Client: The target is a cyclic nucleotide-binding domain-containing protein from Bacillota: MNTKLSLFDGITPEEYNRMMVCFQAAEKSFSTDETVCFYADYPDRIGYLLEGEAAIIRTHMDGRQTILEYLKTGDVFGSALSALSPNGDSLQVICTKSCKIQFIDYAHLIRRCPNACSFHSLLVSNALQLISRKAIALGEHLEILSQRTTKEKLLCYFEKLAQEQHSDSFTLPFSLSTLADYLSVDRSAMMRELKKLKAEGIVKSERKTFTLVEYRQN

The starting design is a 70-residue minibinder: RRRRRRRRRRRRRRRREKREEVRDLKREVKKFFKIAKKADDGGGDASDEPFPKLLRKVMKVVFKLYKLLA

Backbone model:
């Protein structure tokens, strides 16, 4: 569960229009399966996904692809990230649904506004919060992937959901197929482990609601 | 002396070190998030910490996390 902070929270439509002029910001639309950018080509931009869904994909030198992140409406992504990704691989954003994306120049975002505009400070604060939330989410994903077994990955993930939703009962934000991809495990192996956890009474499920039972009793 | 046993020990150590690094990075980012959140709440919060500088620090953390995802 997430309550997404919008990049434009607290910014009036009038201020938004002024931002478009001052920052030379651009909205662009993309079709399903269209590549938005290669990070190496646009080092100084931040994208904000206004509508649609996308993925950040790393293409290795041998042609193998890794999905680093799934993006949904309200997510930020940035070419500044790729400026830290040296030779031999490429990052690109591919739209998995048709998308509308707002691009903002990173340099303008981090520079002091010469007009002392209040919306500029708010925009930077909103960006800081959004990108901080992204960093935390990436760290949680990595922590899950660092677990050795499918069982450990599942429990680590369930524990994080319970903490996030402040309840031992929670709903999954993914289909089970997507969850297997997120955990980087074989789907049938994951389903077998889930069945075992239910039989052992560690996890209960009813429809889309899951409950951590004994494992969380601290 | 088996080569497989040594590789298993190295993998386990790397995973542990990765988890610790990730935990430290997450903790650092949570501090930055709290600073930004406080300023939004409109307190006379410390304006000594320039948000663009914090944004740059968080972007470096995101880069480190992406590198670890490989």

How does it sit?

Consultant: Two binder helices lie against the target. The first rests V22, V29 and F33 along the target's helical stretch from Q129 to L142. The second sets L55, M59, V62 and L65 on a largely hydrophobic surface, while Y66 hydrogen-bonds to target E69. All structures and binding changes here are predictions, not measurements. Each mutant is built on the best design so far, the reference.

Client: Does V29->L + L54->K + L65->P reduce the binder's affinity?

Consultant: Yes, predicted affinity falls sharply. In the reference, V29 touches target S132, A135 and I136, L54 meets target L128, and L65 covers target L138 and L142. The mutant cannot be placed reliably, so its contacts are unknown. Proline may disrupt the second helix, but its effect is not isolated.

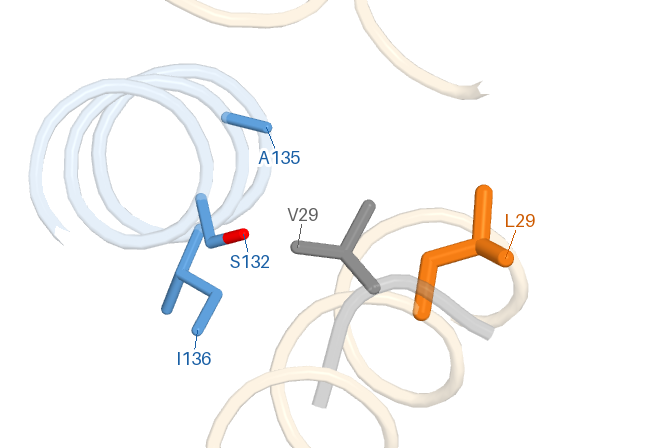
V29->L is laid onto the earlier pose beside target S132, A135 and I136, with the old side chain gray, the new one orange and target residues blue. Here and below, any dashes link polar atoms that lie close in one sampled model; the description keeps to bonds found in a majority of the models.

Client: How should K30->F + A36->T + Y66->K be ranked?

Consultant: Below the reference in predicted binding. F30 still touches target I136, and T36 adds target Q129. K66 forms a salt bridge with target E69 but leaves target I56 and L68, so new polar bonds may not repay the lost packing.

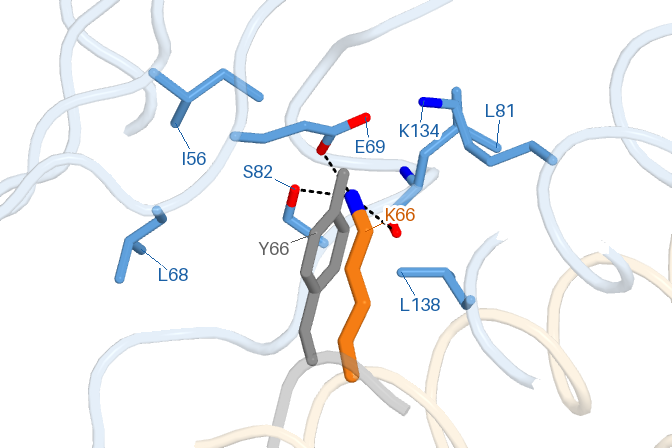
Y66->K is shown with target I56, L68, E69 and S82.

Client: Does V29->I + L54->N leave binding unchanged?

Consultant: No, computed binding goes down. I29 keeps target A135 and I136 but loses S132. N54 stays against target L128, where a polar amide is probably a poorer partner than leucine. Both new residues also tend to favor helices less than leucine does.

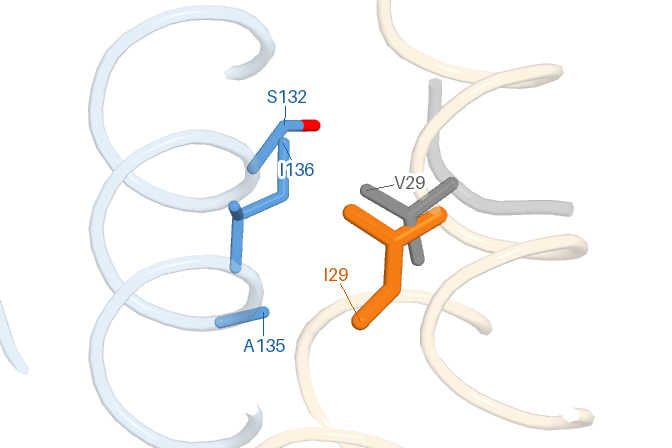
V29->I is shown with target S132, A135 and I136.

Client: Does F32->Y + M59->I reduce affinity?

Consultant: No, predicted affinity increases, and this becomes the reference. Position 32 only grazes the target with either ring. I59 keeps target A80 and I131 and trades L81 for Y106. Its compact, branched side chain may suit that hydrophobic patch, though either mutation could be responsible.

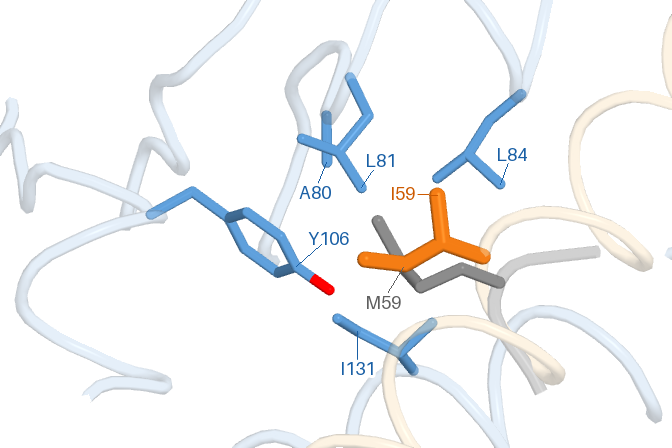
M59->I is shown with target A80, L81, Y106 and I131.

Client: Where does R11->L + R14->M rank?

Consultant: Level with the reference in the predictions, so it is not kept. Neither first-helix position holds a lasting target contact before or after, which may be why removing their charges matters little.

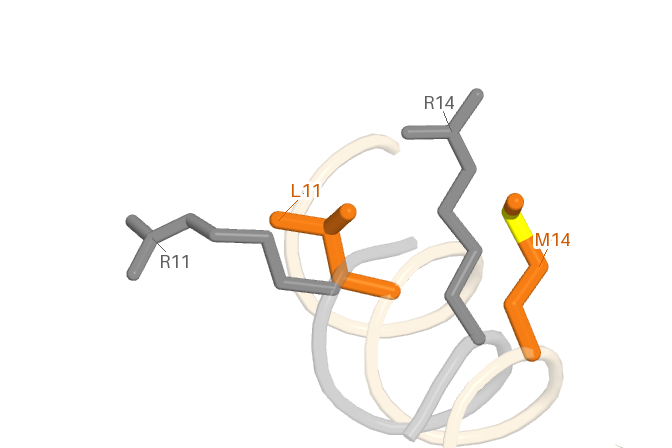
R11->L + R14->M is shown with no target residue near enough to draw.

Client: Is binding unchanged by V22->R + D48->F + Y66->Q?

Consultant: No, modelled binding goes down. R22 gives up target G139 and hydrogen-bonds to target S146. In the binder's loop, F48 reaches a patch around target H120 and V124 that aspartate did not engage. Q66 still bonds to target E69 but loses L68, L91 and L138, a loss that may outweigh the additions.

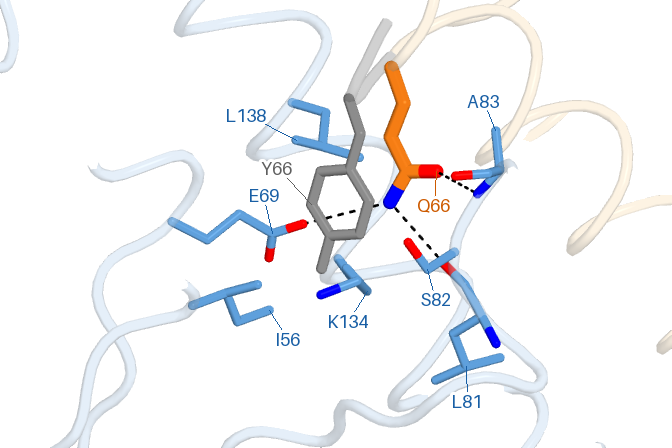
Y66->Q is shown with target E69, L81, A83 and L138.

Client: Does D48->F + F51->Y + A70->P lower affinity?

Consultant: No, affinity is predicted to rise, and all three mutations carry forward. Unlike aspartate, F48 lies against target I110, R111, R112, H120, S121 and V124, and neighboring binder E49 gains a salt bridge to target R112. Y51 shifts from target L128 to V124, keeping S125. At the binder's tip, alanine simply touched target R58, whereas P70 bonds to it through the backbone and meets target L145. Burying the phenyl ring plausibly helps, but no mutation is isolated.

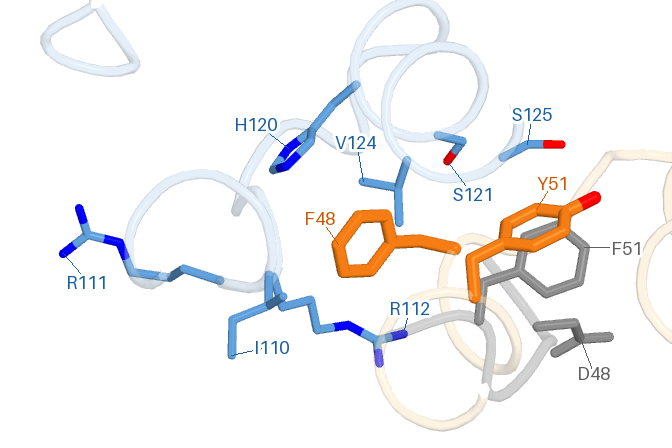
D48->F + F51->Y is shown near target I110, R112, H120 and V124, with the old binder laid onto the new pose.

Client: How does R15->Y + I59->A + Y66->H compare?

Consultant: Its computed binding is below the reference. Y15 removes a positive charge near target R148 but makes no lasting contact. A59 keeps only target L81, losing A80, Y106 and I131. H66 retains the bond to target E69 but loses L91. The smaller side chains probably leave hydrophobic surface poorly covered.

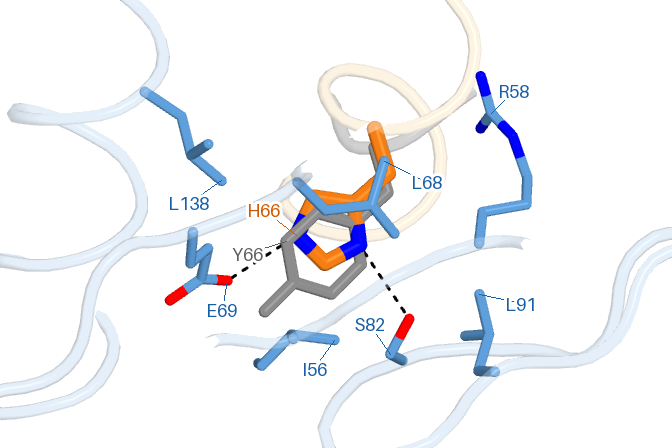
Y66->H is shown with target R58, E69, S82 and L91.

Client: Does K26->T + V62->L + Y66->I leave binding unchanged?

Consultant: Yes, it is predicted to be about the same, and the reference stays. T26 loses the salt bridge to target E143, which binder R23 takes up. L62 keeps target A135 but loses K134. I66 only brushes target L81 and L138, without tyrosine's hydrogen bonds. The contacts do not explain why that loss is tolerated.

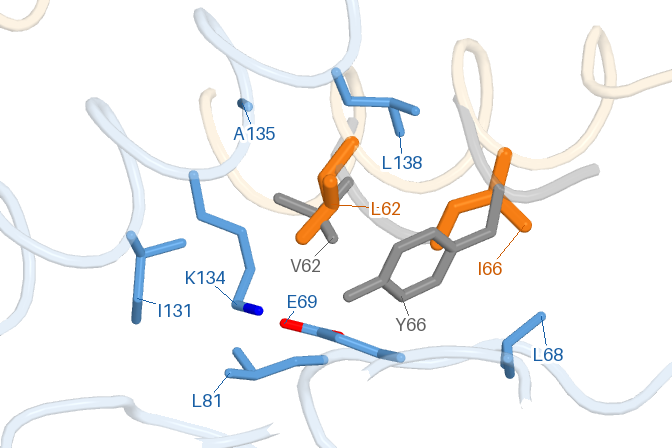
Y66->I + V62->L is shown with target E69, L81, A135 and L138.

Client: Does K30->R + F48->Y + Y66->F reduce affinity?

Consultant: Yes, expected affinity decreases. R30 still touches target I136, but Y48 loses its hold on the patch around target H120. F66 lacks the hydroxyl to bond with target E69 and moves toward target S82 and L84. Either adding a hydroxyl at 48 or removing one at 66 could be costly.

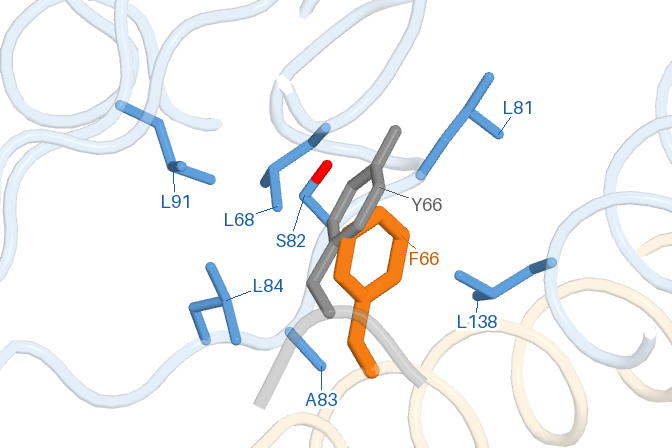
Y66->F is shown with target L68, S82 and L84.

Client: How should K30->E + K60->G + L69->M be ranked?

Consultant: Level with the reference in modelled binding, so nothing carries forward. E30 lets go of target I136, and G60 has little of lysine's contact with target L81. M69 preserves the backbone bond to target R58 and exchanges H141 for L145, so it seems a reasonable hydrophobic substitute.

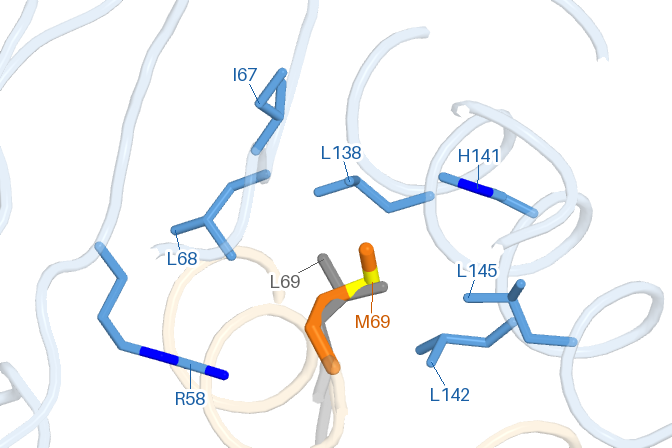
L69->M is shown with target R58, H141, L142 and L145.

Client: Does binding stay the same with P52->V + K53->D + I59->M?

Consultant: Yes, roughly, in the predictions, and the reference stands. V52 keeps target I110 and adds V124, while position 53 remains off the interface. M59 touches the same target residues as isoleucine, which cautions against crediting the earlier gain to M59->I alone.

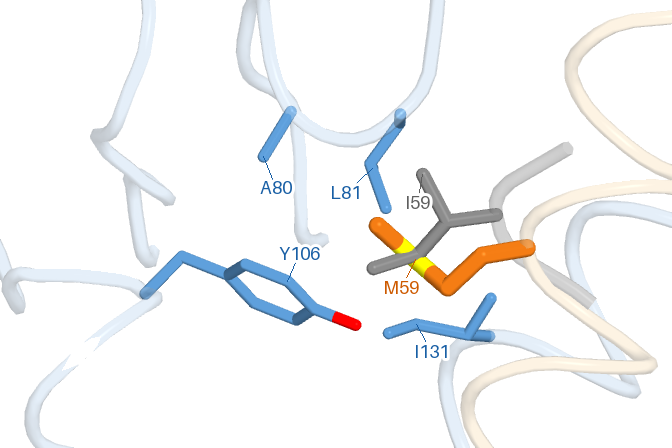
I59->M is shown with target A80, L81, Y106 and I131.

Client: Does F63->V + L65->A + Y66->W weaken binding?

Consultant: Yes, predicted binding is far weaker. V63 leaves target Y39 and S82 for L81. A65 keeps target L138 but loses A135 and L142. W66 preserves tyrosine's contacts and adds others, so the shrunken neighbors are plausible causes, although tryptophan's bulk could also contribute.

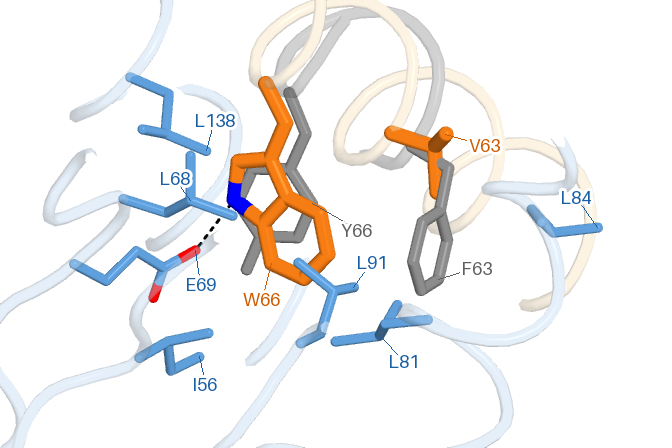
Y66->W + F63->V is shown with target I56, E69, L81 and L138.

Client: Where does D40->G + F63->I + L68->D rank?

Consultant: Level in computed binding, so the reference is retained. G40 loses a hydrogen bond to target S125, but the backbone of binder A36 gains one, perhaps compensating. I63 trades target Y39 for A83, and binder D68 touches target L142 as leucine did. These positions appear tolerant.

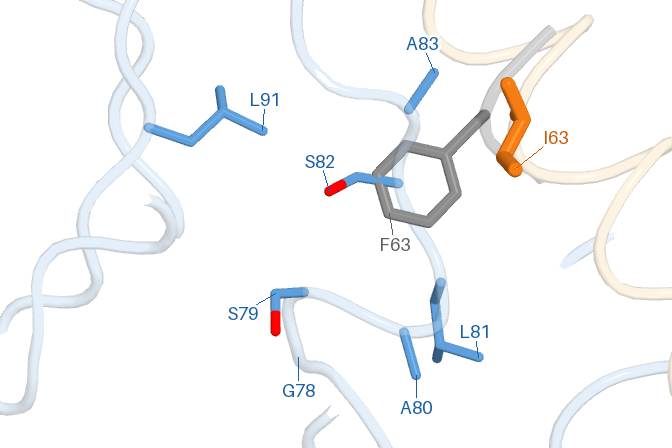
F63->I is shown with target L81, S82 and A83.

Client: Does I59->L + Y66->S + P70->Y leave binding unchanged?

Consultant: No, modelled binding drops steeply. L59 loses target A80, and little S66 leaves tyrosine's pocket to touch only target A83. Y70 gives up target L145 and takes over contacts with target L68 and E69. Reaching them from the binder's tip apparently cannot make up for the losses.

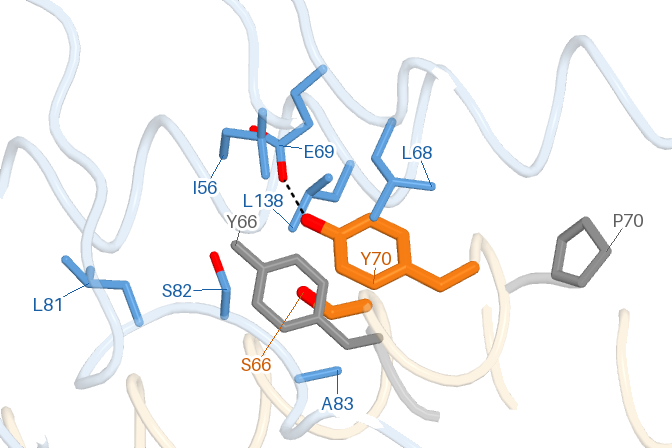
P70->Y + Y66->S is shown near target L68, E69 and A83, with the old binder laid onto the new pose.

Client: Does K26->S + V58->A + V61->I reduce affinity?

Consultant: No, predicted affinity increases, making this the reference. S26 loses the salt bridge to target E143. A58 keeps target I131 but releases L128 and S132, and position 61 only skims target A135 either way. Binder F33 and A36 gain contacts, with target R133 and I136 and with target Q129 respectively. Smaller side chains might let the first helix settle closer, but the direct contacts do not explain the gain.

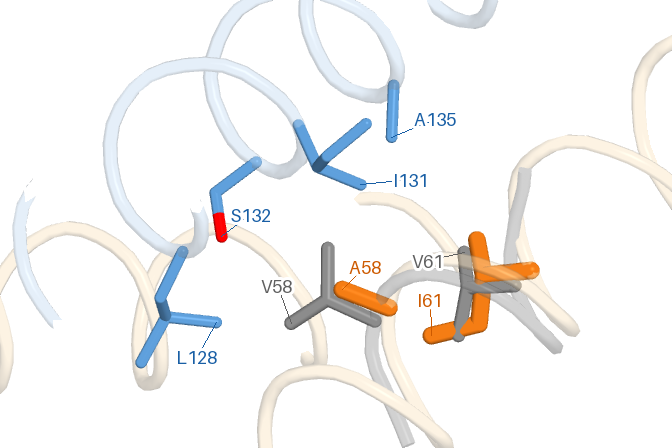
V58->A + V61->I is shown with target L128, I131, S132 and A135.

Client: How should V22->R + A46->D + V62->Y be ranked?

Consultant: Below the reference in expected binding. R22 again loses target G139, and loop residue D46 loses alanine's faint contact with target S121. Y62 adds target L81, L138 and a hydrogen bond to target E69, yet binder F48, A58 and F63 each lose contact elsewhere. The larger ring may disturb the fit.

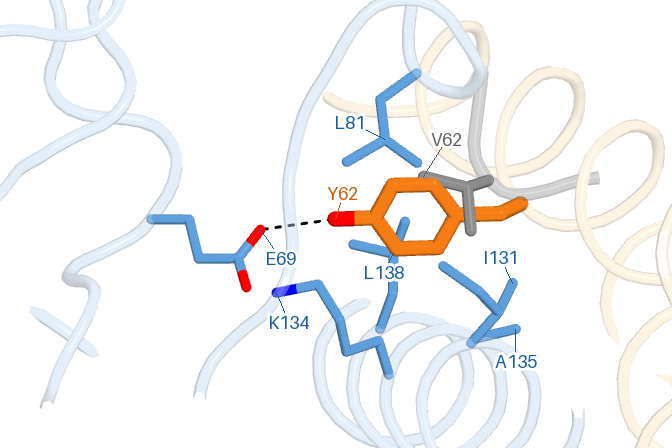
V62->Y is shown with target E69, L81, K134 and L138.

Client: Which design is best overall?

Consultant: The one carrying K26->S + F32->Y + D48->F + F51->Y + V58->A + M59->I + V61->I + A70->P. It is predicted to bind far better than the start, with a confidently modelled interface.

Its sequence is: RRRRRRRRRRRRRRRREKREEVRDLSREVKKYFKIAKKADDGGGDASFEPYPKLLRKAIKIVFKLYKLLP

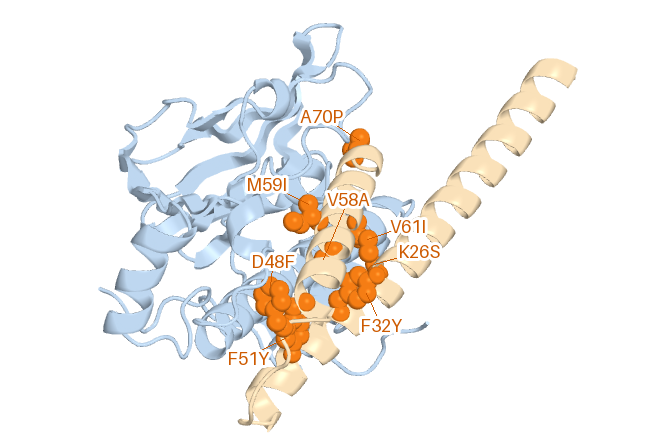
The final complex shows the target in pale blue and the binder in pale orange, with side chains that differ from the start as orange spheres.

Client: What does this target want from a binder?

Consultant: The predictions favor broad hydrophobic coverage of the target's helical face from V124 to L145, supplied by binder V22, V29, F33, L54, L55, V62 and L65. They favor phenylalanine at binder position 48 for the patch around target H120, isoleucine or methionine at 59, and a tail whose backbone bonds to target R58. Tyrosine at 66 combines packing with a hydrogen bond to target E69. Every mutant replacing it fares worse except the one with isoleucine, which is level.

The predictions disfavor mutants with proline or alanine at binder position 65, polar residues at 54, alanine at 59, arginine at 22, or tyrosine at 48 or 62. Those mutations all come with others, so they are cautions rather than individual verdicts. An added polar contact appears to be a poor trade when it costs hydrophobic packing.